How can a small helical protein grip a surface where flat aromatic rings sit among histidines and charged side chains? Nonpolar groups favor being covered, but a polar group that gives up its water needs a new partner in return. That was the problem posed by the damage-inducible protein DinB from Paenibacillaceae. All structures and outcomes here were computed, so they are plausible predictions that no experiment has checked.

The target sequence was: MFTKVADFAAEWEQESAITVKLLEALTDEALNQRVAEGHWTLGEIAWHLVQSINYMSSMGLSFPAPQAEQPTSAAAIAAEYRAISREMLNAVMTQWDDASLLEVKEIAGGQWRNGDSLRLTITHQAHHRGQMTVLMRQAGMKEIPSIFG

The starting binder, 79 residues long, was: MLSDAAIEAFVRKFEELPPEVREIVQRVLRESPGDPDETAFRANNEIRRNTPEKVTPAFSMIIFVYVVYERRKAREARQ

Co-folded model of the target and the binder:
Amino acid sequence: MFTKVADFAAEWEQESAITVKLLEALTDEALNQRVAEGHWTLGEIAWHLVQSINYMSSMGLSFPAPQAEQPTSAAAIAAEYRAISREMLNAVMTQWDDASLLEVKEIAGGQWRNGDSLRLTITHQAHHRGQMTVLMRQAGMKEIPSIFG
Amino acid sequence: MLSDAAIEAFVRKFEELPPEVREIVQRVLRESPGDPDETAFRANNEIRRNTPEKVTPAFSMIIFVYVVYERRKAREARQ
């Protein structure tokens, strides 16, 4: 759980930069790589990373939603991610303080502290980044960005 | 982990959604073999395409938990 907005801001900058590196390495051809027959593609998972940041609006943050349709190019998906990752961070930094992170939100019968929701957002990004690196390899990509650079 | 009470609250919230939205979700559930994330992603995209003014972050969370609940229920019914 995050208890300080500054700690989230620092970690989100690093985590979102890792995600941006992966998205910017994608080719349009790689977007079509599937998990398995009948299952979603690398492009769909990449777009889900963008859309999933917008779920933070249900926690009481106000920031612009991403475009409705999944872009057809890898570059456009990366651009949407850059935009929404920045907008969400700005919303946290301007709309919440450290005390806000301890507030409990009732989300469909569940009790969620804002600091827990911020941690979940980072964990969820890392989960799908792991799926992306596997699919990028299966798509034949030879160089896949490391979390270390 | 969501409690039974939390799941019931999500189901009630789902039942309060517009009928058109509920129909899309239920159809995608029937047609998609994927995990809950994948199913909810497809449903949200269809809703965005057909009724973009009705899409909110709250809808996305409600839909996701409803999908998780229905997948679990179907799995338990087969055992």
């Amino acid at each position: 759980m995050f208890t300080k907005v500054a700690d989230f801001a620092a970690e989100w900058e690093q985590e979102s930069a890792i995600t941006v590196k992966l998205l910017e390495a994608l080719t349009d051809e790689a977007l079509n790589q599937r998990v398995a027959e009948g299952h979603w593609t690398l492009g769909e998972i990449a777009w889900h990373l963008v859309q999933s940041i917008n779920y933070m609006s249900s926690m009481g943050l106000s920031f612009p939603a991403p475009q409705a349709e999944q872009p057809t190019s890898a570059a456009a998906i990366a651009a949407e991610y850059r935009a929404i990752s920045r907008e969400m961070l700005n919303a946290v930094m301007t709309q919440w303080d450290d005390a806000s992170l301890l507030e409990v939100k009732e989300i469909a019968g569940g009790q969620w502290r804002n600091g827990d929701s911020l941690r979940l957002t980072i964990t969820h990004q890392a989960h799908h980044r792991g799926q992306m690196t596997v699919l990028m390899r299966q798509a034949g990509m030879k160089e896949i960005p490391s979390i270390f650079g | 982990m969501l409690s039974d009470a939390a799941i019931e609250a999500f189901v009630r919230k789902f039942e309060e959604l517009p009928p058109e939205v509920r129909e899309i979700v239920q159809r995608v559930l029937r047609e998609s073999p994927g995990d809950p994330d994948e199913t909810a992603f497809r449903a949200n995209n269809e809703i965005r395409r057909n009724t973009p003014e009705k899409v909110t972050p709250a809808f996305s969370m409600i839909i996701f938990v409803y999908v998780v609940y229905e997948r679990r229920k179907a799995r338990e019914a087969r055992q």

The binder's third helix lay against target H39, W40 and the helical stretch from E44 to Q51. Its first helix met the target around A108, and its fourth around Y55. Each mutant was made from the working design, meaning the best so far, and compared with it.

## Mutant 1: positions 41 and 45

The first mutant changed F to L at position 41 and N to M at position 45, both in helix 3. The phenylalanine had rested against target W40, E44, W47 and H48, and the asparagine had hydrogen-bonded to target Q51. The pair was predicted to impair binding and was dropped. No reliable bound arrangement emerged, so the loss of the ring, the hydrogen bond or both could have been responsible.

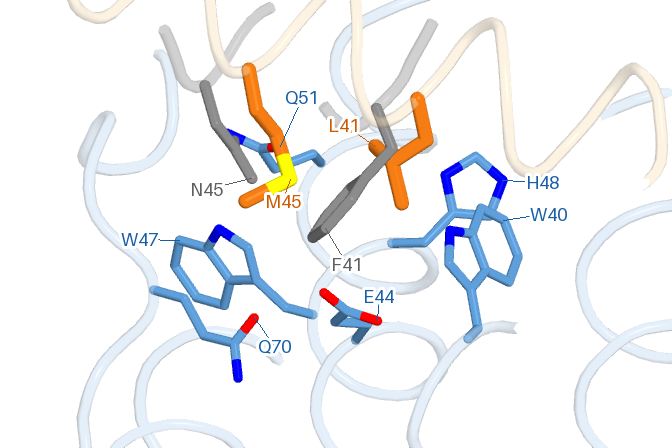
F to L at position 41 and N to M at position 45, with old side chains in gray, new ones in orange, and target residues including W40, W47, H48 and Q51 in blue. The close-ups each come from a single predicted structure, whose polar contacts are dashed; a bond that most other predictions lack is treated as absent in the text.

## Mutant 2: positions 9 and 37

Next came A to G at position 9, in helix 1, and D to E at position 37, in helix 3. The alanine had grazed target A108 and G109, while the aspartate had leaned on target W40. This mutant was predicted to bind more tightly and became the working design.

Binder G9 kept the same faint contacts, but E37 now hydrogen-bonded to target H48, H124 and H128. Binder F10 and M61 also gained contact with target W112. An extra methylene probably let the carboxylate reach the histidines, although the two mutations were not tested separately.

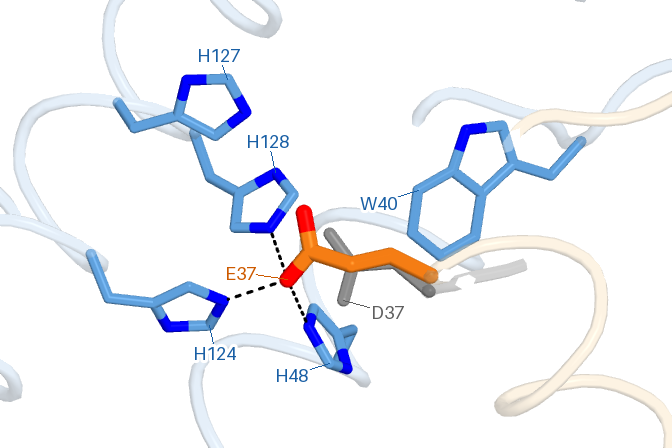
D to E at position 37, with target W40, H48, H124 and H128.

## Mutant 3: positions 42 and 58

This mutant combined R to Y at position 42, in helix 3, with A to L at position 58, in helix 4. The arginine had hydrogen-bonded to the backbone of target G38 while sitting near target R34, and the alanine had made a backbone hydrogen bond to target S58. Predicted binding improved, and both mutations were kept.

The tyrosine lay against target W40 and E44 and hydrogen-bonded to the latter, while the leucine only brushed target S58 and I107. Trading repulsion between positive charges for a ring with a useful hydroxyl was a likely benefit, though the leucine may have contributed.

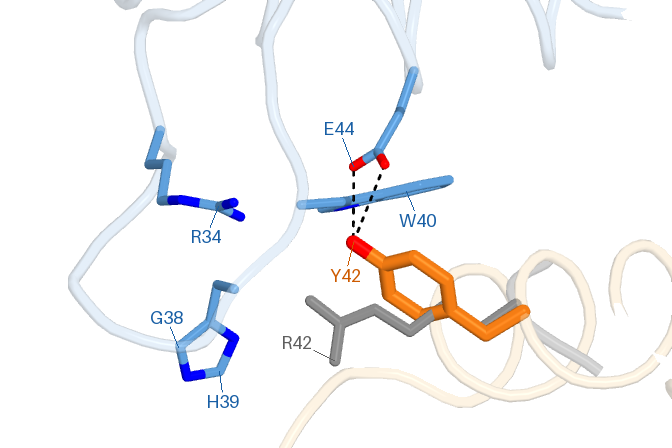
R to Y at position 42, with target R34, W40 and E44.

## Mutant 4: position 37

A single mutation, E to N at position 37, replaced the glutamate that touched target W40 and bonded to the histidine cluster. It was predicted to weaken binding and was set aside. Asparagine touched target W40 and H128 without those hydrogen bonds, plausibly because it was shorter and uncharged.

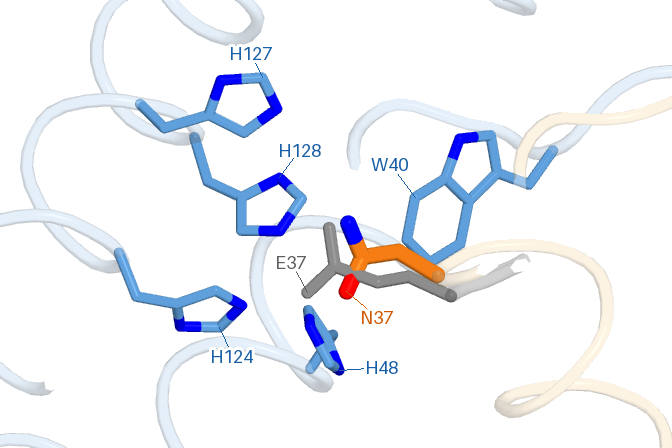
E to N at position 37, with target W40, H48, H124 and H128.

## Mutant 5: positions 5 and 13

Helix 1 received A to K at position 5 and K to E at position 13. The alanine had skimmed target A108 and G109, and the lysine had rested on A108. Binding was predicted to stay about the same, so the working design stood. The new E13 still lay against target A108, K5 grazed target G109, and binder L58 gained a backbone hydrogen bond to target S58. Neither new charge found a partner on the target, which may explain the indifference.

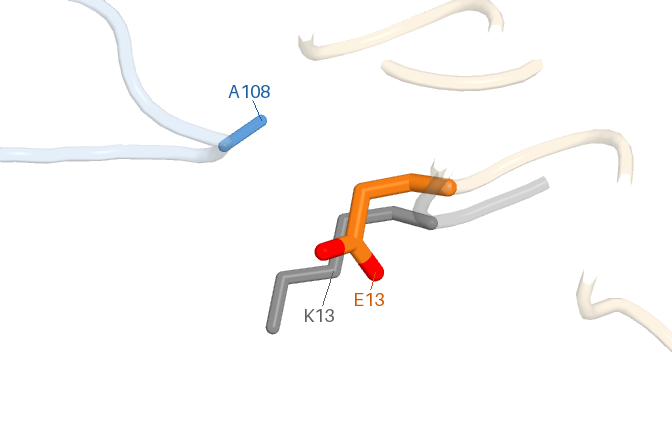
K to E at position 13, beside target A108.

## Mutant 6: position 37

Here the mutation was E to V at position 37, where glutamate had contacted target W40 and the histidines. The mutant was predicted to bind far more weakly and was rejected. Valine kept only the W40 contact, while binder P33 lost its packing against target H39, and binder R48 against target A68. A small nonpolar group apparently could not stand in for the hydrogen bonds.

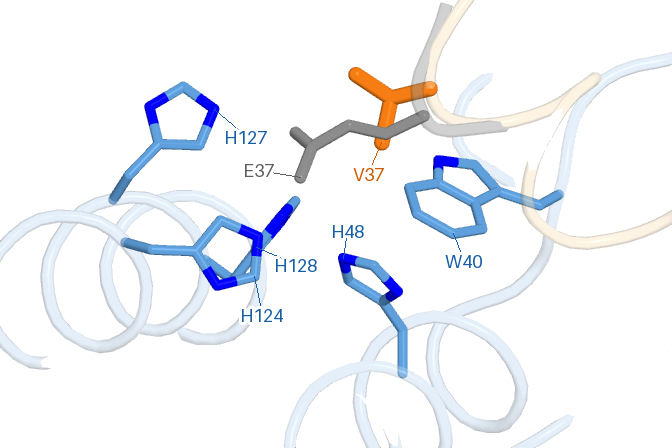
E to V at position 37, with target W40, H48, H124 and H128.

## Mutant 7: position 13

K to E at position 13 was then made alone, replacing the lysine that lay on target A108. It was predicted to impair binding greatly and was not kept. The glutamate now scarcely reached A108, too small a change to explain the result. In mutant 5, the added lysine at position 5 may have compensated, perhaps through the charge balance of helix 1.

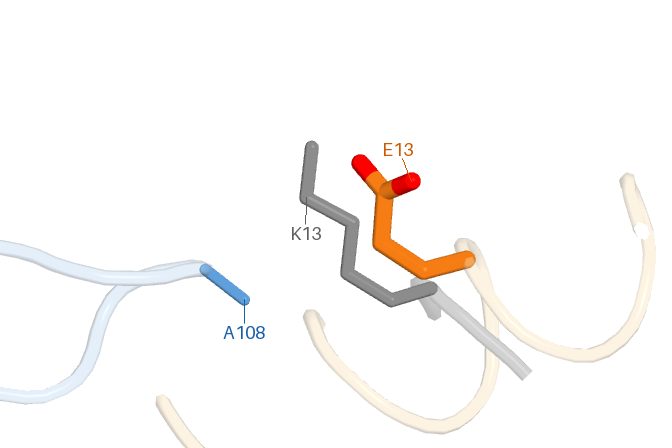
K to E at position 13, with target A108.

## Mutant 8: positions 10 and 37

F to M at position 10 accompanied E to Q at position 37. The helix 1 phenylalanine had covered target A108 and W112, and the glutamate had engaged target W40 and the histidines. Much weaker binding was predicted, and both were discarded. The binder could not be placed with confidence. Glutamine retained the length without the charge, which may have mattered, but so may the missing ring.

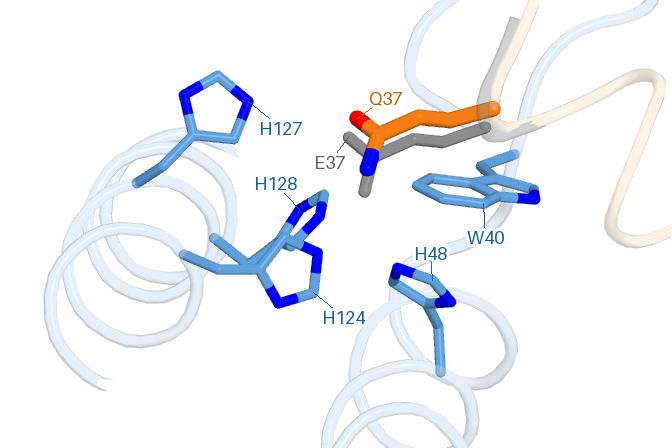
E to Q at position 37, with target W40, H48, H124 and H128.

## Mutant 9: positions 13 and 37

Two aromatic residues entered through K to F at position 13 and E to Y at position 37. The old side chains had met target A108 and the histidine cluster, respectively. Together they were predicted to impair binding severely, and the working design stayed. No dependable complex showed why, though tyrosine may have been too bulky for the glutamate's place.

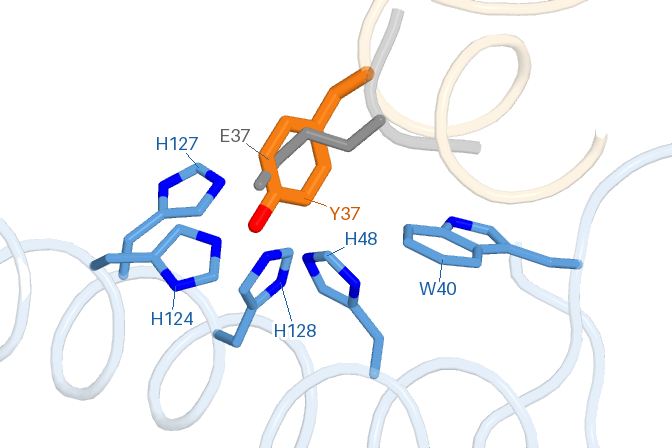
E to Y at position 37, overlaid on the earlier design's pose beside target H48, H124 and H128.

## Mutant 10: positions 38 and 60

This mutant carried E to H at position 38, in helix 3, and S to I at position 60, in helix 4. The glutamate had hydrogen-bonded to target H39 and the backbone of W40, and the serine had sat against target Y55. It was predicted to bind far more weakly and was dropped. Its placement was uncertain, leaving lost hydrogen bonds and crowding at Y55 as possible causes.

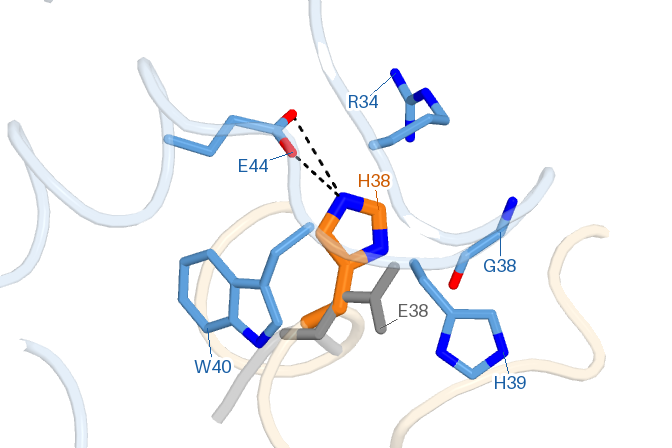
E to H at position 38, with target R34, H39 and W40.

## Mutant 11: positions 1 and 33

Two loop residues changed, M to I at position 1 and P to G at position 33. The methionine had no lasting target contact, whereas the proline had rested on target H39. The prediction was for weaker binding, so neither was retained. Isoleucine also lacked a steady contact, and glycine barely reached H39. Removing the proline may have cost both packing and loop stiffness.

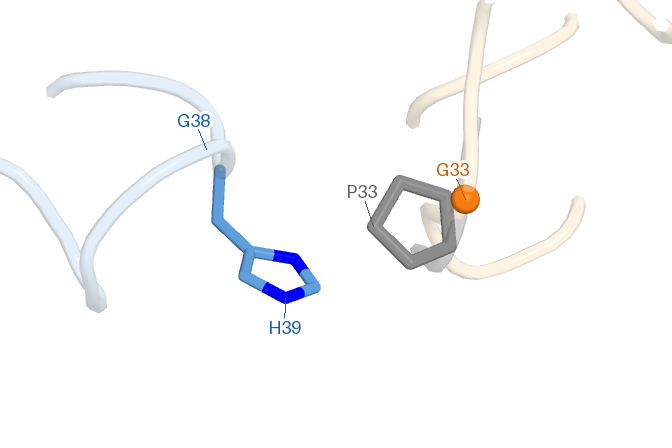
P to G at position 33, with target G38 and H39.

## Mutant 12: positions 9 and 42

G to A at position 9 and Y to R at position 42 restored two starting residues. The glycine had grazed target A108, and the tyrosine had engaged target W40 and E44. The reversal was predicted to impair binding and was not adopted. Alanine made only faint contacts, while arginine again sat near target R34, supporting the idea that a positive charge suited this spot poorly.

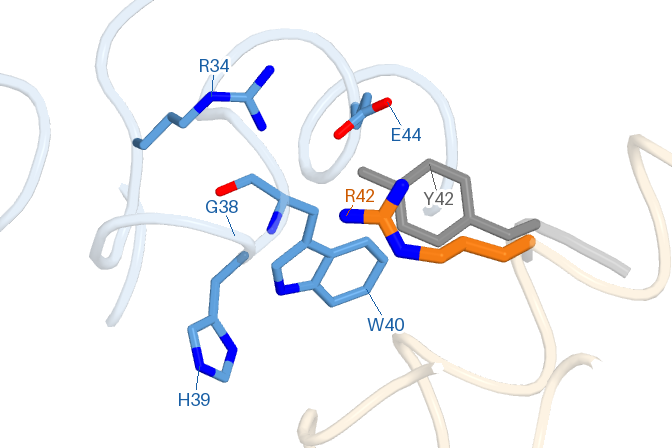
Y to R at position 42, with target R34, W40 and E44.

## Mutant 13: positions 33 and 38

P to L at position 33 came with E to D at position 38. Both old residues had touched target H39, and the glutamate had hydrogen-bonded to it and to the W40 backbone. Predicted binding fell sharply, leaving the working design unchanged. There was no trustworthy pose to inspect. Aspartate may have been too short, or leucine may have altered the loop.

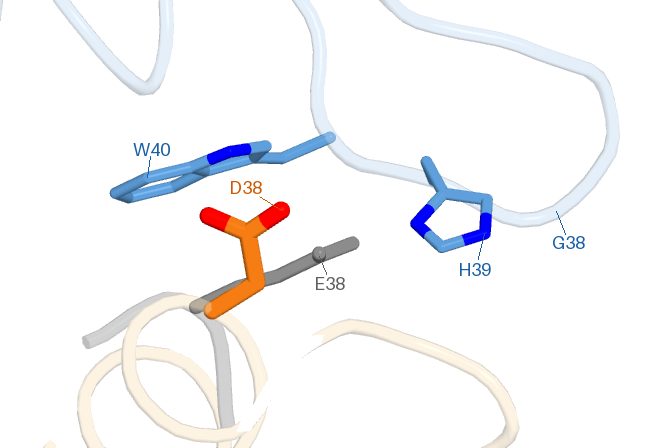
E to D at position 38, overlaid on the earlier design's pose beside target G38, H39 and W40.

## Mutant 14: positions 37 and 38

Neighboring acids were replaced by E to Y at position 37 and E to H at position 38. They had bonded to the target's histidine cluster and its H39 loop, respectively. This mutant was predicted to bind much more weakly and was rejected. It found no convincing position on the target, plausibly because both polar anchors were gone.

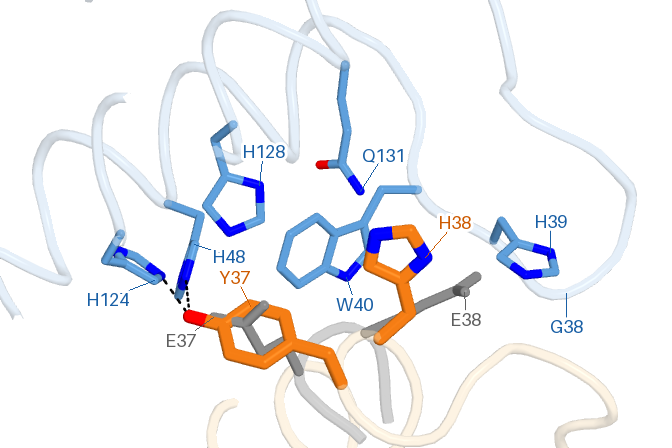
E to Y at position 37 and E to H at position 38, with target H39, W40, H48, H124 and H128.

## Mutant 15: positions 6 and 48

A to E at position 6, in helix 1, was paired with R to K at position 48, in helix 3. The alanine had brushed target A108 through G110, and the arginine had lain against target A68. Predicted binding was essentially unchanged, and neither was carried forward. The glutamate settled against target G110, while the lysine only skimmed target Q51 and A68. Binder P57 traded contact with target N54 for a backbone hydrogen bond to S58. Small gains and losses may have cancelled.

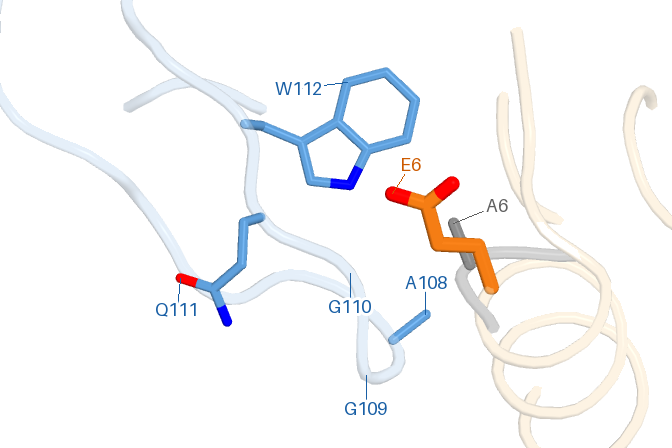
A to E at position 6, with target A108, G109 and G110.

## Mutant 16: position 54

K to P at position 54 altered a loop residue with no steady target contact. The mutation was predicted to improve binding and joined the working design. Proline made no steady contact either, but binder R49 gained a salt bridge to target E69. A stiffer loop may have helped position the adjoining helices.

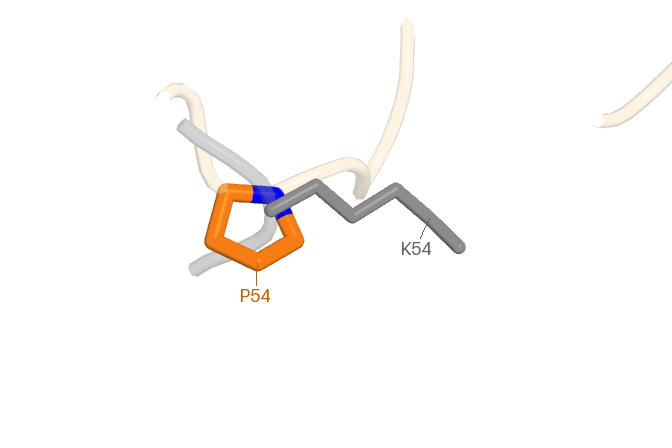
K to P at position 54, with no target residue near enough to draw.

## Mutant 17: position 37

E to K at position 37 reversed the charge of the side chain bonded to target H48, H124 and H128. Far weaker binding was predicted, and the glutamate stayed. No reliable complex formed in the model, probably because lysine could not accept hydrogen bonds as the carboxylate had.

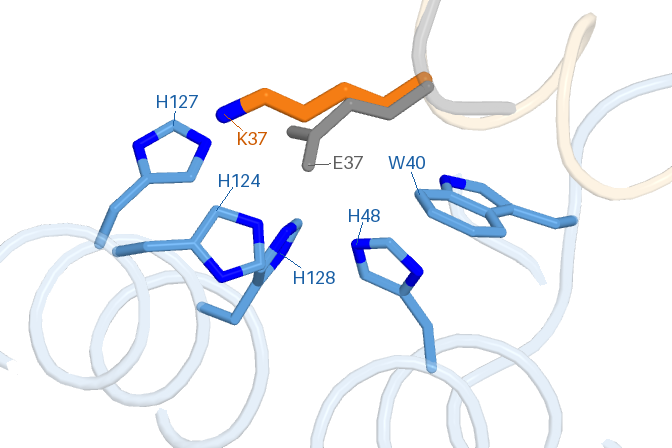
E to K at position 37, overlaid on the earlier design's pose beside target H48, H124 and H128.

## Mutant 18: positions 53 and 67

E to Q at position 53, in a loop, was combined with V to A at position 67, in helix 4. Neither old residue had consistently touched the target. The mutant was predicted to bind more tightly and became the working design. The new residues had no steady contacts either, so the interface did not explain the gain.

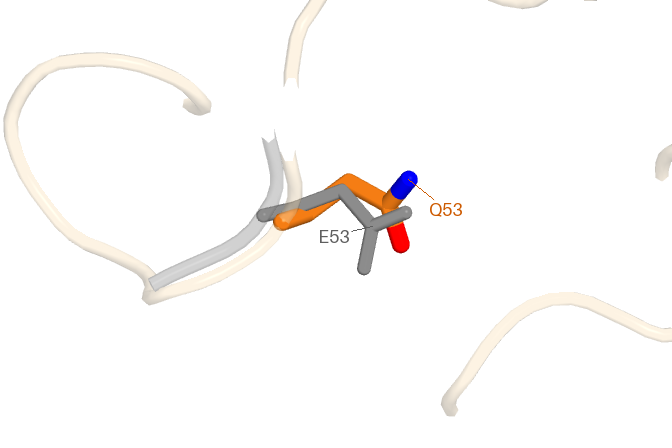
E to Q at position 53, with no target residue close enough to show.

## Mutant 19: positions 6 and 37

A to I at position 6 was tried with E to K at position 37. The alanine had lightly touched target A108 through G110, and the glutamate had engaged target W40 and the histidines. The pair was predicted to impair binding greatly and was discarded. The pose was again uncertain, and mutant 17 suggested that the lysine alone could account for the loss.

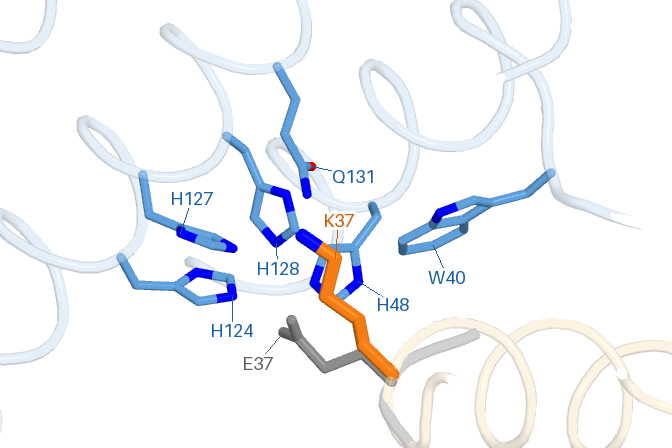
E to K at position 37, overlaid on the earlier design's pose beside target W40, H48, H124 and H128.

## The final design and its lessons

Mutant 18 was the best overall and was predicted to bind far more tightly than the start. It had acquired G9, E37, Y42, Q53, P54, L58 and A67, and its interface was modelled with confidence.

Its sequence was: MLSDAAIEGFVRKFEELPPEVREIVQRVLRESPGDPEETAFYANNEIRRNTPQPVTPLFSMIIFVYAVYERRKAREARQ

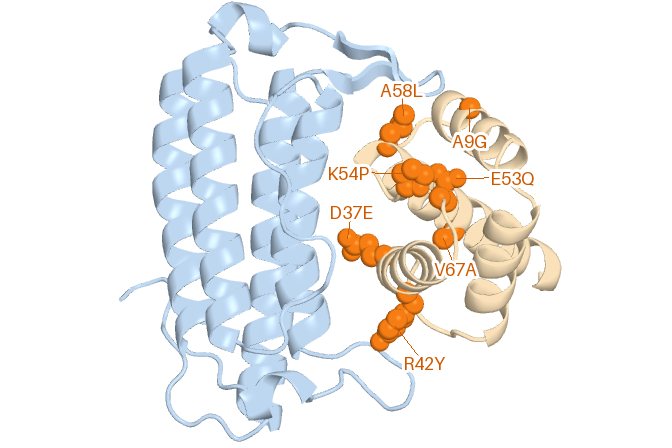
The whole final complex, with the target in pale blue, the binder in pale orange, and side chains that differ from the start as orange spheres.

Above all, the predictions favored glutamate at binder position 37, an acid long enough to reach target H48, H124 and H128. Around it on helix 3, they favored E38 for hydrogen bonds to target H39 and the W40 backbone, an aromatic F41 against target W40, W47 and H48, and Y42 with its ring on target W40 and its hydrogen bond to E44. Those preferences were less certain, because they came from paired mutations.

Further out, the nonpolar binder residues L2, F10 and M61 covered target W112, binder P57, S60 and M61 met target Y55, and the positive R48 and R49 paired with target E69. Proline was favored at loop position 54, and possibly at 33. The predictions argued against asparagine, valine or lysine at position 37, against an acid at position 13 on its own, and, more tentatively, against shortening E38 or placing a positive charge at position 42 beside target R34.